Student: What surface does the binder cover?

Tutor: The target is a DUF2188 domain-containing protein from Desulfovibrionaceae. The binder, a nanobody, covers one of its strands, the loop that follows, and the face of a neighbouring helix. All structures and binding outcomes here are computed rather than measured, and may be mistaken.

Student: The target sequence is: MAESVTESYKGQTIKLTPKDEKCSNWALTLLDSEGNEWQHVPMAGDTKEAALERGRQMIDHEEARTK

The starting nanobody is: QVQLQESGGGLVMTGGSLRLSCAVSGRTGSLDAMAWFRQAPGKEREFVSGMNLSGDKTYSADSVKDRFTISRDKTKNTVYLQMNSLKPEDTAVYYCAADDFSLGVLSTTENWYAYWGQGTQVTVSS

Modelled complex:
Amino acid sequence: MAESVTESYKGQTIKLTPKDEKCSNWALTLLDSEGNEWQHVPMAGDTKEAALERGRQMIDHEEARTK
Amino acid sequence: QVQLQESGGGLVMTGGSLRLSCAVSGRTGSLDAMAWFRQAPGKEREFVSGMNLSGDKTYSADSVKDRFTISRDKTKNTVYLQMNSLKPEDTAVYYCAADDFSLGVLSTTENWYAYWGQGTQVTVSS
């Protein structure tokens, strides 16, 4: 079983959590700069790397939308 | 632009079934994900079930996952929510929501979705 992973990205935290015993589905949670959850994606990718990239894309999208 | 219209709500007895429909019109080819949310009186709107439209993957909240099924009819641009074994706690206004951000994201957070229908009332009586 793979462990949860966190990464800082543009002042936010991307938290990835494996959601099955095979670790073939990763959930994604985005925390803002104050640690508050603002997005949750229960099926963010089949690999940790794919889910992480999706988290980055979501943060980039929100940043562009709020400008 | 995209417009969503829910239908199929109504009054039903505990244990009964309903099928909600979400008819989609406008620039439907750009939609990425669709989801159902619901809001009971005095409560926050909550995720019920959703579908990633590119791969037809689905996800449902734990409270409904063995009773509700999301599906779609690509030829009619319509998404459905089949609700079985209904309980009084399922009473709520049900909303259809969609995004077109092209990120392949099915979020359970309502702020992700750009398009919303007007809602359809489901009332489950004992």
């Amino acid at each position: 079983m793979a462990e949860s992973v966190t990464e800082s990205y543009k002042g936010q935290t991307i938290k990835l959590t494996p959601k099955d015993e095979k670790c073939s589905n990763w959930a994604l949670t985005l925390l803002d700069s104050e640690g508050n959850e603002w997005q949750h994606v229960p099926m963010a990718g089949d690999t940790k790397e794919a889910a992480l990239e999706r988290g980055r894309q979501m943060i980039d999208h929100e940043e562009a939308r709020t400008k | 632009q995209v417009q969503l219209q829910e239908s199929g709500g109504g009054l039903v007895m505990t244990g009964g079934s309903l099928r909600l429909s979400c008819a989609v019109s406008g620039r439907t080819g750009s939609l990425d994900a669709m989801a159902w949310f619901r809001q009971a009186p005095g409560k926050e709107r909550e995720f019920v079930s959703g579908m990633n439209l590119s791969g037809d993957k689905t996800y449902s909240a734990d409270s409904v996952k063995d009773r509700f099924t999301i599906s779609r009819d690509k030829t009619k641009n319509t998404v459905y929510l089949q609700m079985n074994s209904l309980k009084p706690e399922d009473t709520a206004v049900y909303y259809c929501a969609a995004d077109d951000f092209s990120l392949g994201v099915l979020s359970t957070t309502e702020n992700w979705y750009a398009y919303w229908g007007q809602g359809t009332q489901v009332t489950v009586s004992s």

How do they meet?

Tutor: I number each chain sequentially, without an antibody scheme. The binder's CDR3 lies against target strand residues Q39 to V41 and helix residues R54, Q57, M58 and H61. Its CDR2 reaches P42, M43 and D46 in the target loop.

Student: The binder's L106, in CDR3, only grazes target H40 through M43. Can you tell me whether L106->I improves or worsens binding?

Tutor: Neither; the prediction looks neutral. Isoleucine grazes the same residues, while the binder's L103 loses its packing on target H61. The starting design remains the current lead.

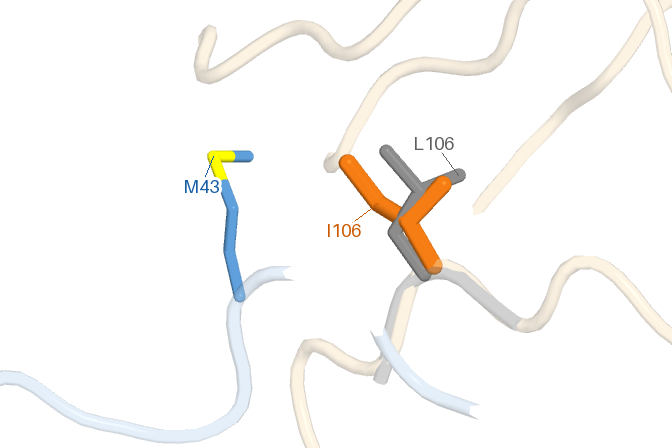
L106->I near target M43, with the old side chain gray, the new one orange and target residues blue. These views use one predicted model apiece and draw its polar contacts as dashes; the text follows the consensus of the predictions, so the two can differ.

Student: The binder's G55, in CDR2, has no stable contact with the target. Suppose I say G55->D would impair recognition. True?

Tutor: Not true; recognition is predicted to improve, and this becomes the current lead. The aspartate makes no stable contact either, but the binder's N111 gains a hydrogen bond to target Q39. Any benefit is presumably indirect, and the contacts don't show how it arises.

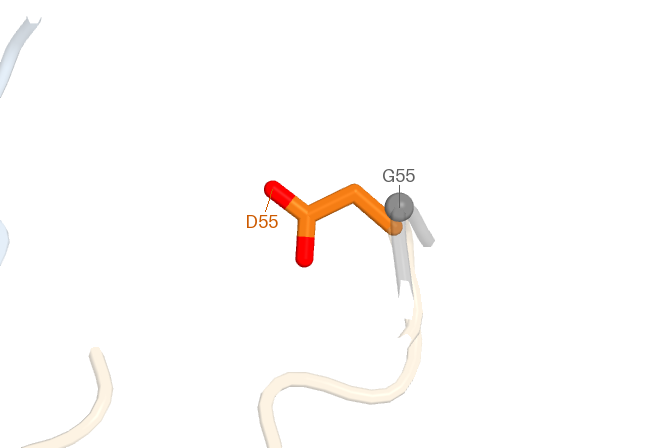
G55->D, with no target residue near enough to draw.

Student: In CDR3, F101 rests on target H61, and E110 has no lasting contact. Does F101->Y + E110->P bind less or more avidly than the current lead?

Tutor: More avidly, by prediction, so both substitutions carry forward. Tyrosine keeps the ring against H61 and adds a hydrogen bond to target R65. Proline makes no lasting contact but could stiffen the loop. Either might help, and arriving together, neither can claim the credit.

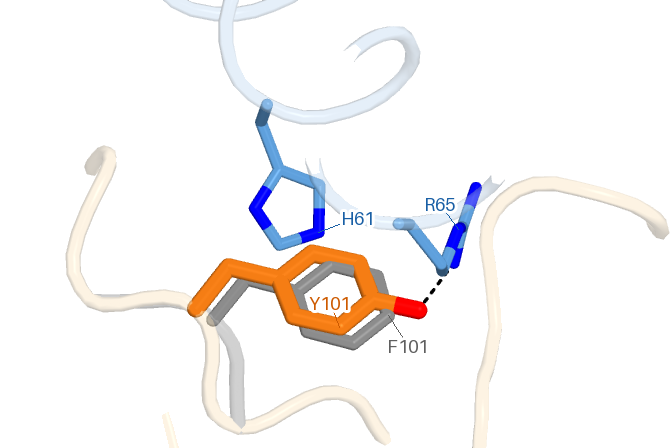
F101->Y beside target H61 and R65.

Student: Y59, in CDR2, lies against target P42 and M43. L103, in CDR3, contacts target Q57, M58 and H61 and makes a backbone hydrogen bond to R54. Is Y59->H + L103->F something I'd regret ordering?

Tutor: Probably; predicted binding gets far worse. Both new residues keep the old partners, so the contacts don't explain it. Phenylalanine may be too bulky against the helix, or histidine too polar for the loop, but this design cannot separate them.

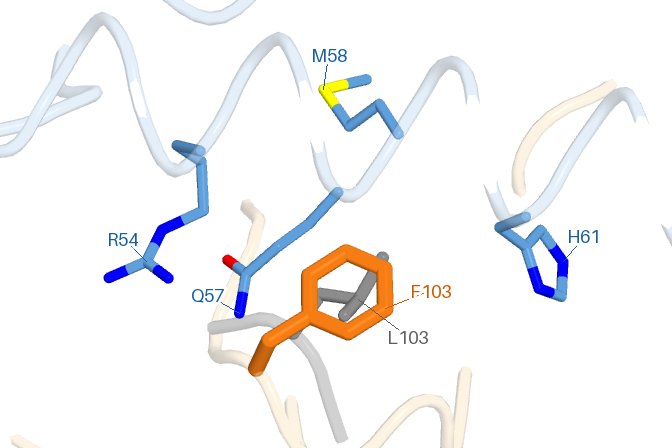
L103->F against target R54, Q57, M58 and H61.

Student: K57, in CDR2, begins with a salt bridge to target D46, but in the current lead it only brushes D46 and M43. W112, in CDR3, sits against target Q39, M58 and H61. Evaluate K57->N + W112->S: better binder, worse or equivalent?

Tutor: A far worse binder, as modelled. N57 settles against M43, and S112 has just a hydrogen bond to Q39. The binder's T108 gains packing on target H40, while N111 loses its bond to Q39. I suspect the loss of the large ring bridging strand and helix, though the other substitution may contribute.

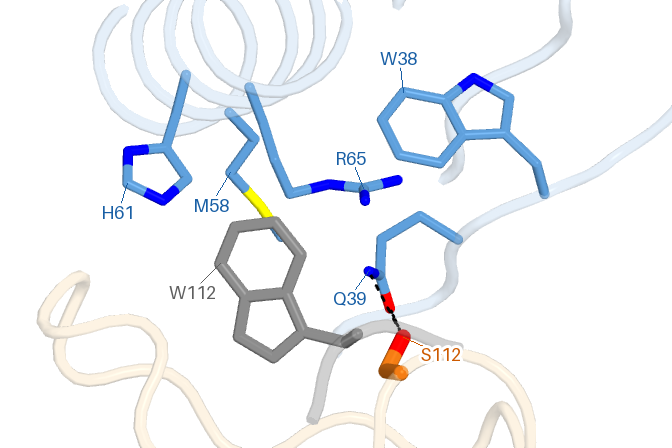
W112->S with target W38, Q39, M58, H61 and R65.

Student: In CDR3, Y101 touches target H61 and hydrogen-bonds to R65, while N111 bonds to Q39. Does Y101->Q + N111->M improve or worsen binding?

Tutor: It worsens predicted binding. Glutamine touches and hydrogen-bonds to H61 but gives up R65. Methionine trades the Q39 bond for contact with target W38, and the binder's W112 comes away from H61. Aromatic cover of H61 may matter, although the blame cannot be placed on one substitution.

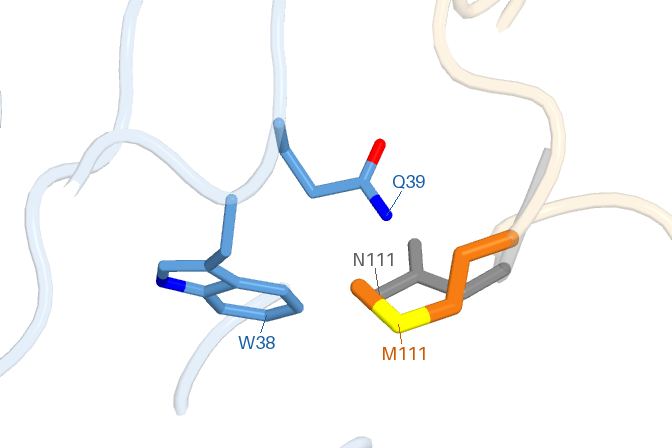
N111->M next to target W38 and Q39.

Student: V105, in CDR3, nestles among target V41, R54 and M58. My claim is that V105->N would impair recognition. True?

Tutor: True; it is predicted to be severely impaired. No reliable bound arrangement emerges, so I can't describe new contacts. Valine seems to fit a small hydrophobic patch between strand and helix, where a polar amide would shed water without finding good hydrogen-bond partners.

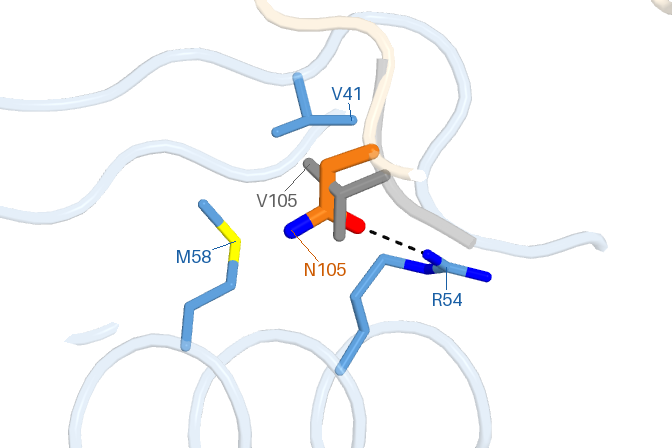
V105->N with target V41, R54 and M58.

Student: Back to the binder's W112, against target Q39, M58 and H61. Would the W112->F variant bind less or more avidly than the current lead?

Tutor: Less avidly, the prediction says. Phenylalanine keeps Q39 and M58 but loses H61, and the binder's T108 picks up packing on target H40. This substitution comes alone, so it suggests that being aromatic isn't enough: the site wants the reach of tryptophan's two rings.

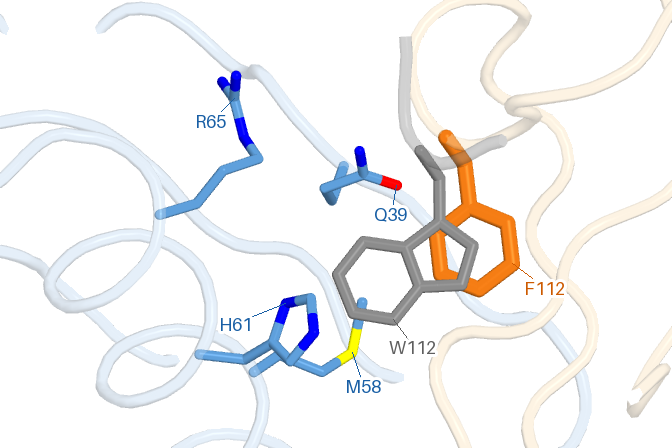
W112->F with target Q39, M58, H61 and R65.

Student: The binder's Y59 still covers target P42 and M43. Would I regret ordering Y59->F?

Tutor: Not really; computed binding is about unchanged, and the current lead keeps tyrosine. Phenylalanine covers the same pair. The ring probably does the work on these nonpolar side chains, with little help from the hydroxyl.

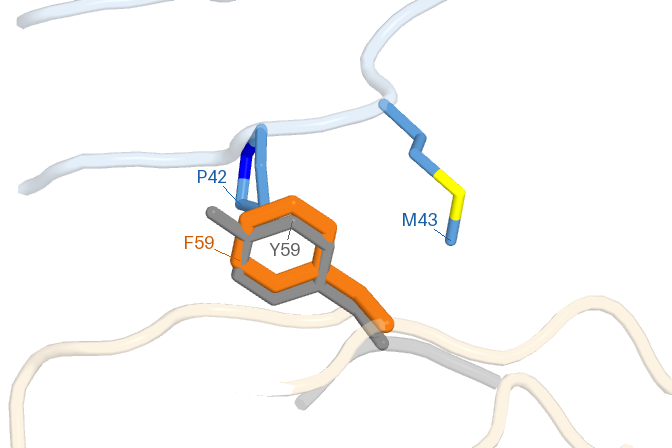
Y59->F against target P42 and M43.

Student: The binder's N111 hydrogen-bonds to target Q39. How do you rate N111->D: better, worse or equivalent?

Tutor: Equivalent in the prediction, so it isn't adopted. Aspartate is about the same size but makes only glancing contact with Q39. Since the hydrogen bond disappears at no clear cost, it seems to contribute little.

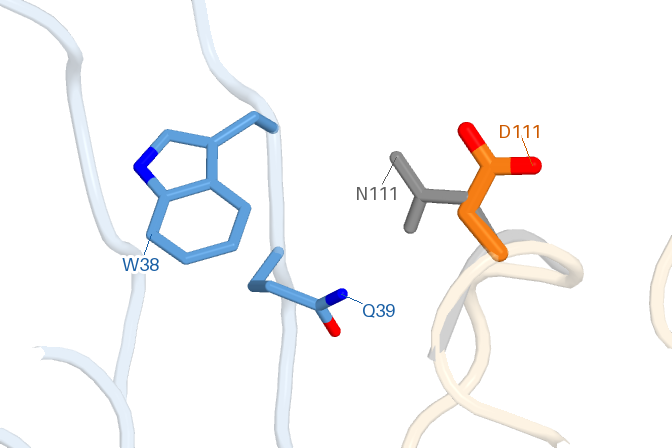
N111->D near target W38 and Q39.

Student: S107, in CDR3, hydrogen-bonds to target Q39 and the backbone of H40. Can you tell me whether S107->T helps or harms binding?

Tutor: It harms predicted binding. Threonine keeps both bonds, while the binder's N111 loses its bond to Q39. That loss looks harmless in N111->D, so it is a weak explanation. The extra methyl group may crowd a close fit against the strand, though the contacts don't show that.

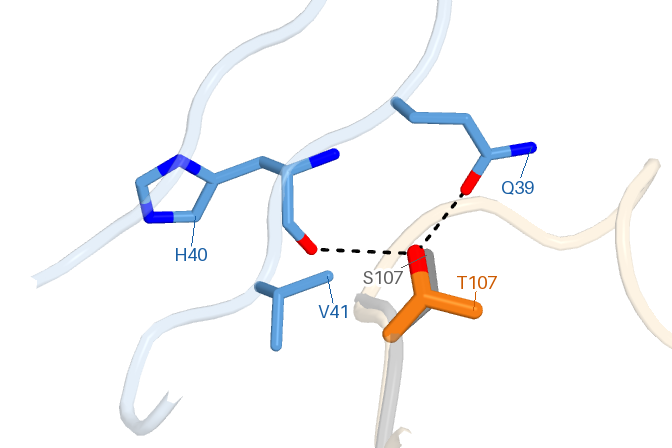
S107->T beside target Q39, H40 and V41.

Student: Take the binder's N111 again, with its bond to target Q39. I propose that N111->Y would impair recognition. True?

Tutor: Not true; modelled recognition improves, and this is the new current lead. Tyrosine leaves Q39, lies against target W38, E62 and R65, and hydrogen-bonds to both E62 and R65. A ring tipped with a hydroxyl plausibly suits this mixed aromatic and charged patch. Aspartate engages none of it, and methionine, in its paired design, only W38.

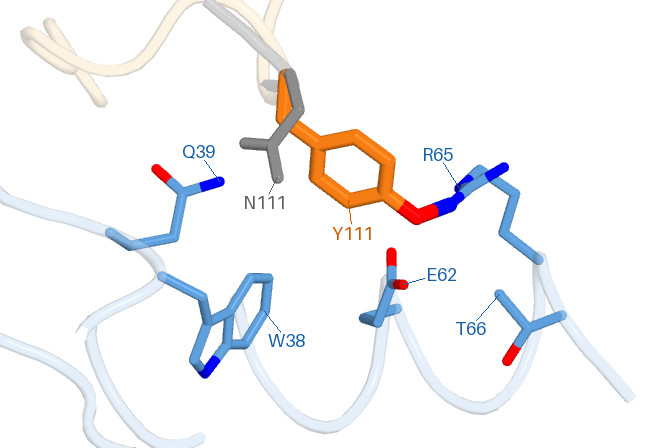
N111->Y with target W38, Q39, E62, R65 and T66.

Student: T58, in CDR2, scarcely meets target M43. May I ask whether T58->D binds less or more avidly than the current lead?

Tutor: About equally avidly, by prediction, and threonine stays. Aspartate is just as marginal a neighbour of M43. The position probably lies too far toward the edge for the added charge to matter.

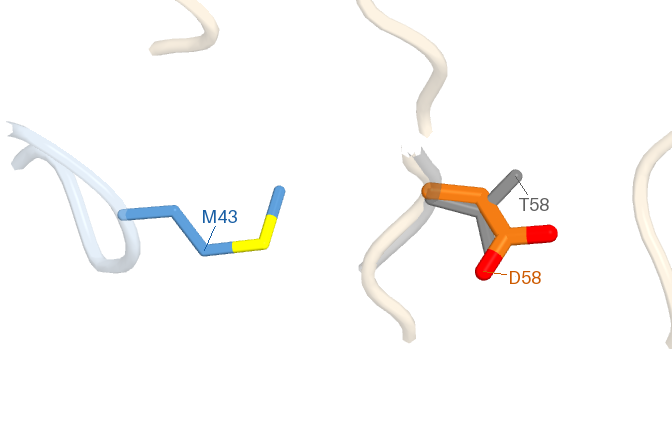
T58->D near target M43.

Student: The binder's V105 sits among target V41, R54 and M58, and L106 skims H40 through M43. Is V105->I + L106->I an order I'd regret?

Tutor: Probably; binding is expected to get worse. Both isoleucines keep the old partners, but the binder's L103 loses target H61, as it does with L106->I alone. The extra carbon at 105 might overfill its site, but this pair cannot establish that.

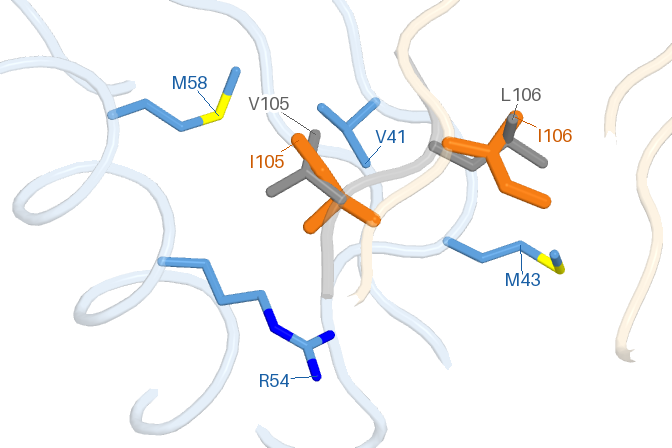
V105->I + L106->I with target V41, M43, R54 and M58.

Student: A114, in CDR3, has no persistent target contact. Evaluate A114->D: better, worse or equivalent?

Tutor: Equivalent, as computed, and the current lead is unchanged. Aspartate finds no persistent partner either, so its charge probably stays in the solvent.

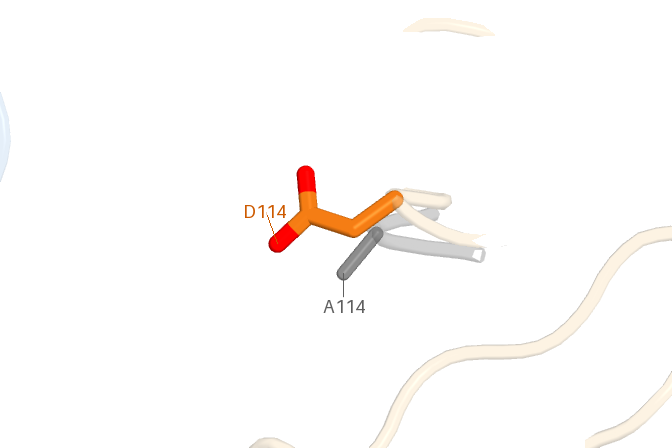
A114->D, with no target residue within drawing range.

Student: Now consider L106->I alone in the current lead, where the leucine still just brushes target H40 through M43. Does it improve or worsen binding?

Tutor: It worsens predicted binding here, though it looks neutral in the starting design. Isoleucine's own contacts remain slight. The binder's G104 gains a backbone hydrogen bond to target R54, but L103 again loses H61. Branching near the backbone may shift the loop, at a cost that depends on the surrounding sequence. It also means V105->I need not be responsible for the previous pair's decline.

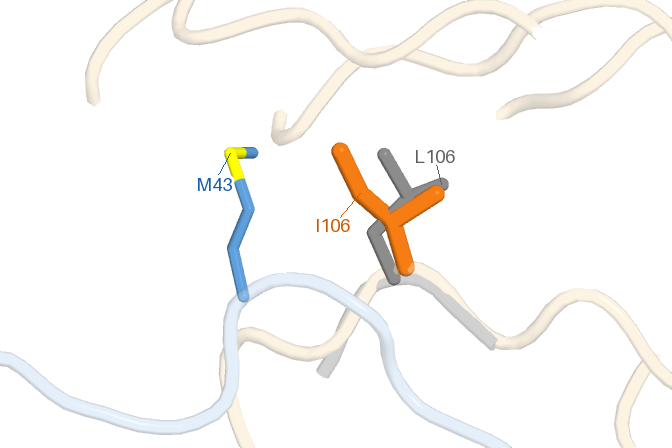
L106->I in the current lead, near target M43.

Student: Which design comes out best overall?

Tutor: The one carrying G55->D + F101->Y + E110->P + N111->Y. It is predicted to bind far better than the start, with moderate confidence in the interface. Its sequence is: QVQLQESGGGLVMTGGSLRLSCAVSGRTGSLDAMAWFRQAPGKEREFVSGMNLSDDKTYSADSVKDRFTISRDKTKNTVYLQMNSLKPEDTAVYYCAADDYSLGVLSTTPYWYAYWGQGTQVTVSS

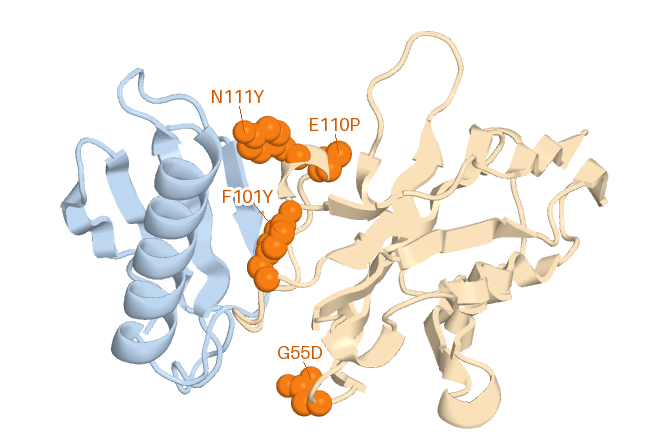
The whole final complex, with the target pale blue, the binder pale orange and side chains that differ from the start as orange spheres.

Student: What does this target want from a binder?

Tutor: The predictions favor a CDR3 that spans strand and helix. Against the helix, keep the binder's L103 on Q57, M58 and H61, the small hydrophobic V105 among V41, R54 and M58, and the large W112 across Q39, M58 and H61. Along the strand, keep the small polar S107, T108 and T109, all hydrogen-bonded to the target's H40 backbone, though the two threonines are never varied.

They also favor tyrosine at binder position 111 for target W38, E62 and R65, and an aromatic ring at 101 for H61; Y101's bond to R65 is absent from the final design. At binder position 59, tyrosine or phenylalanine covers target P42 and M43. D55 and P110 are retained without stable target contacts, while 58 and 114 tolerate aspartate.

They argue against a polar amide at 105, a smaller side chain at 112, and branching near the backbone at 106 or 107. Avoid H59 together with F103 as well, although which of the two does the predicted harm remains open.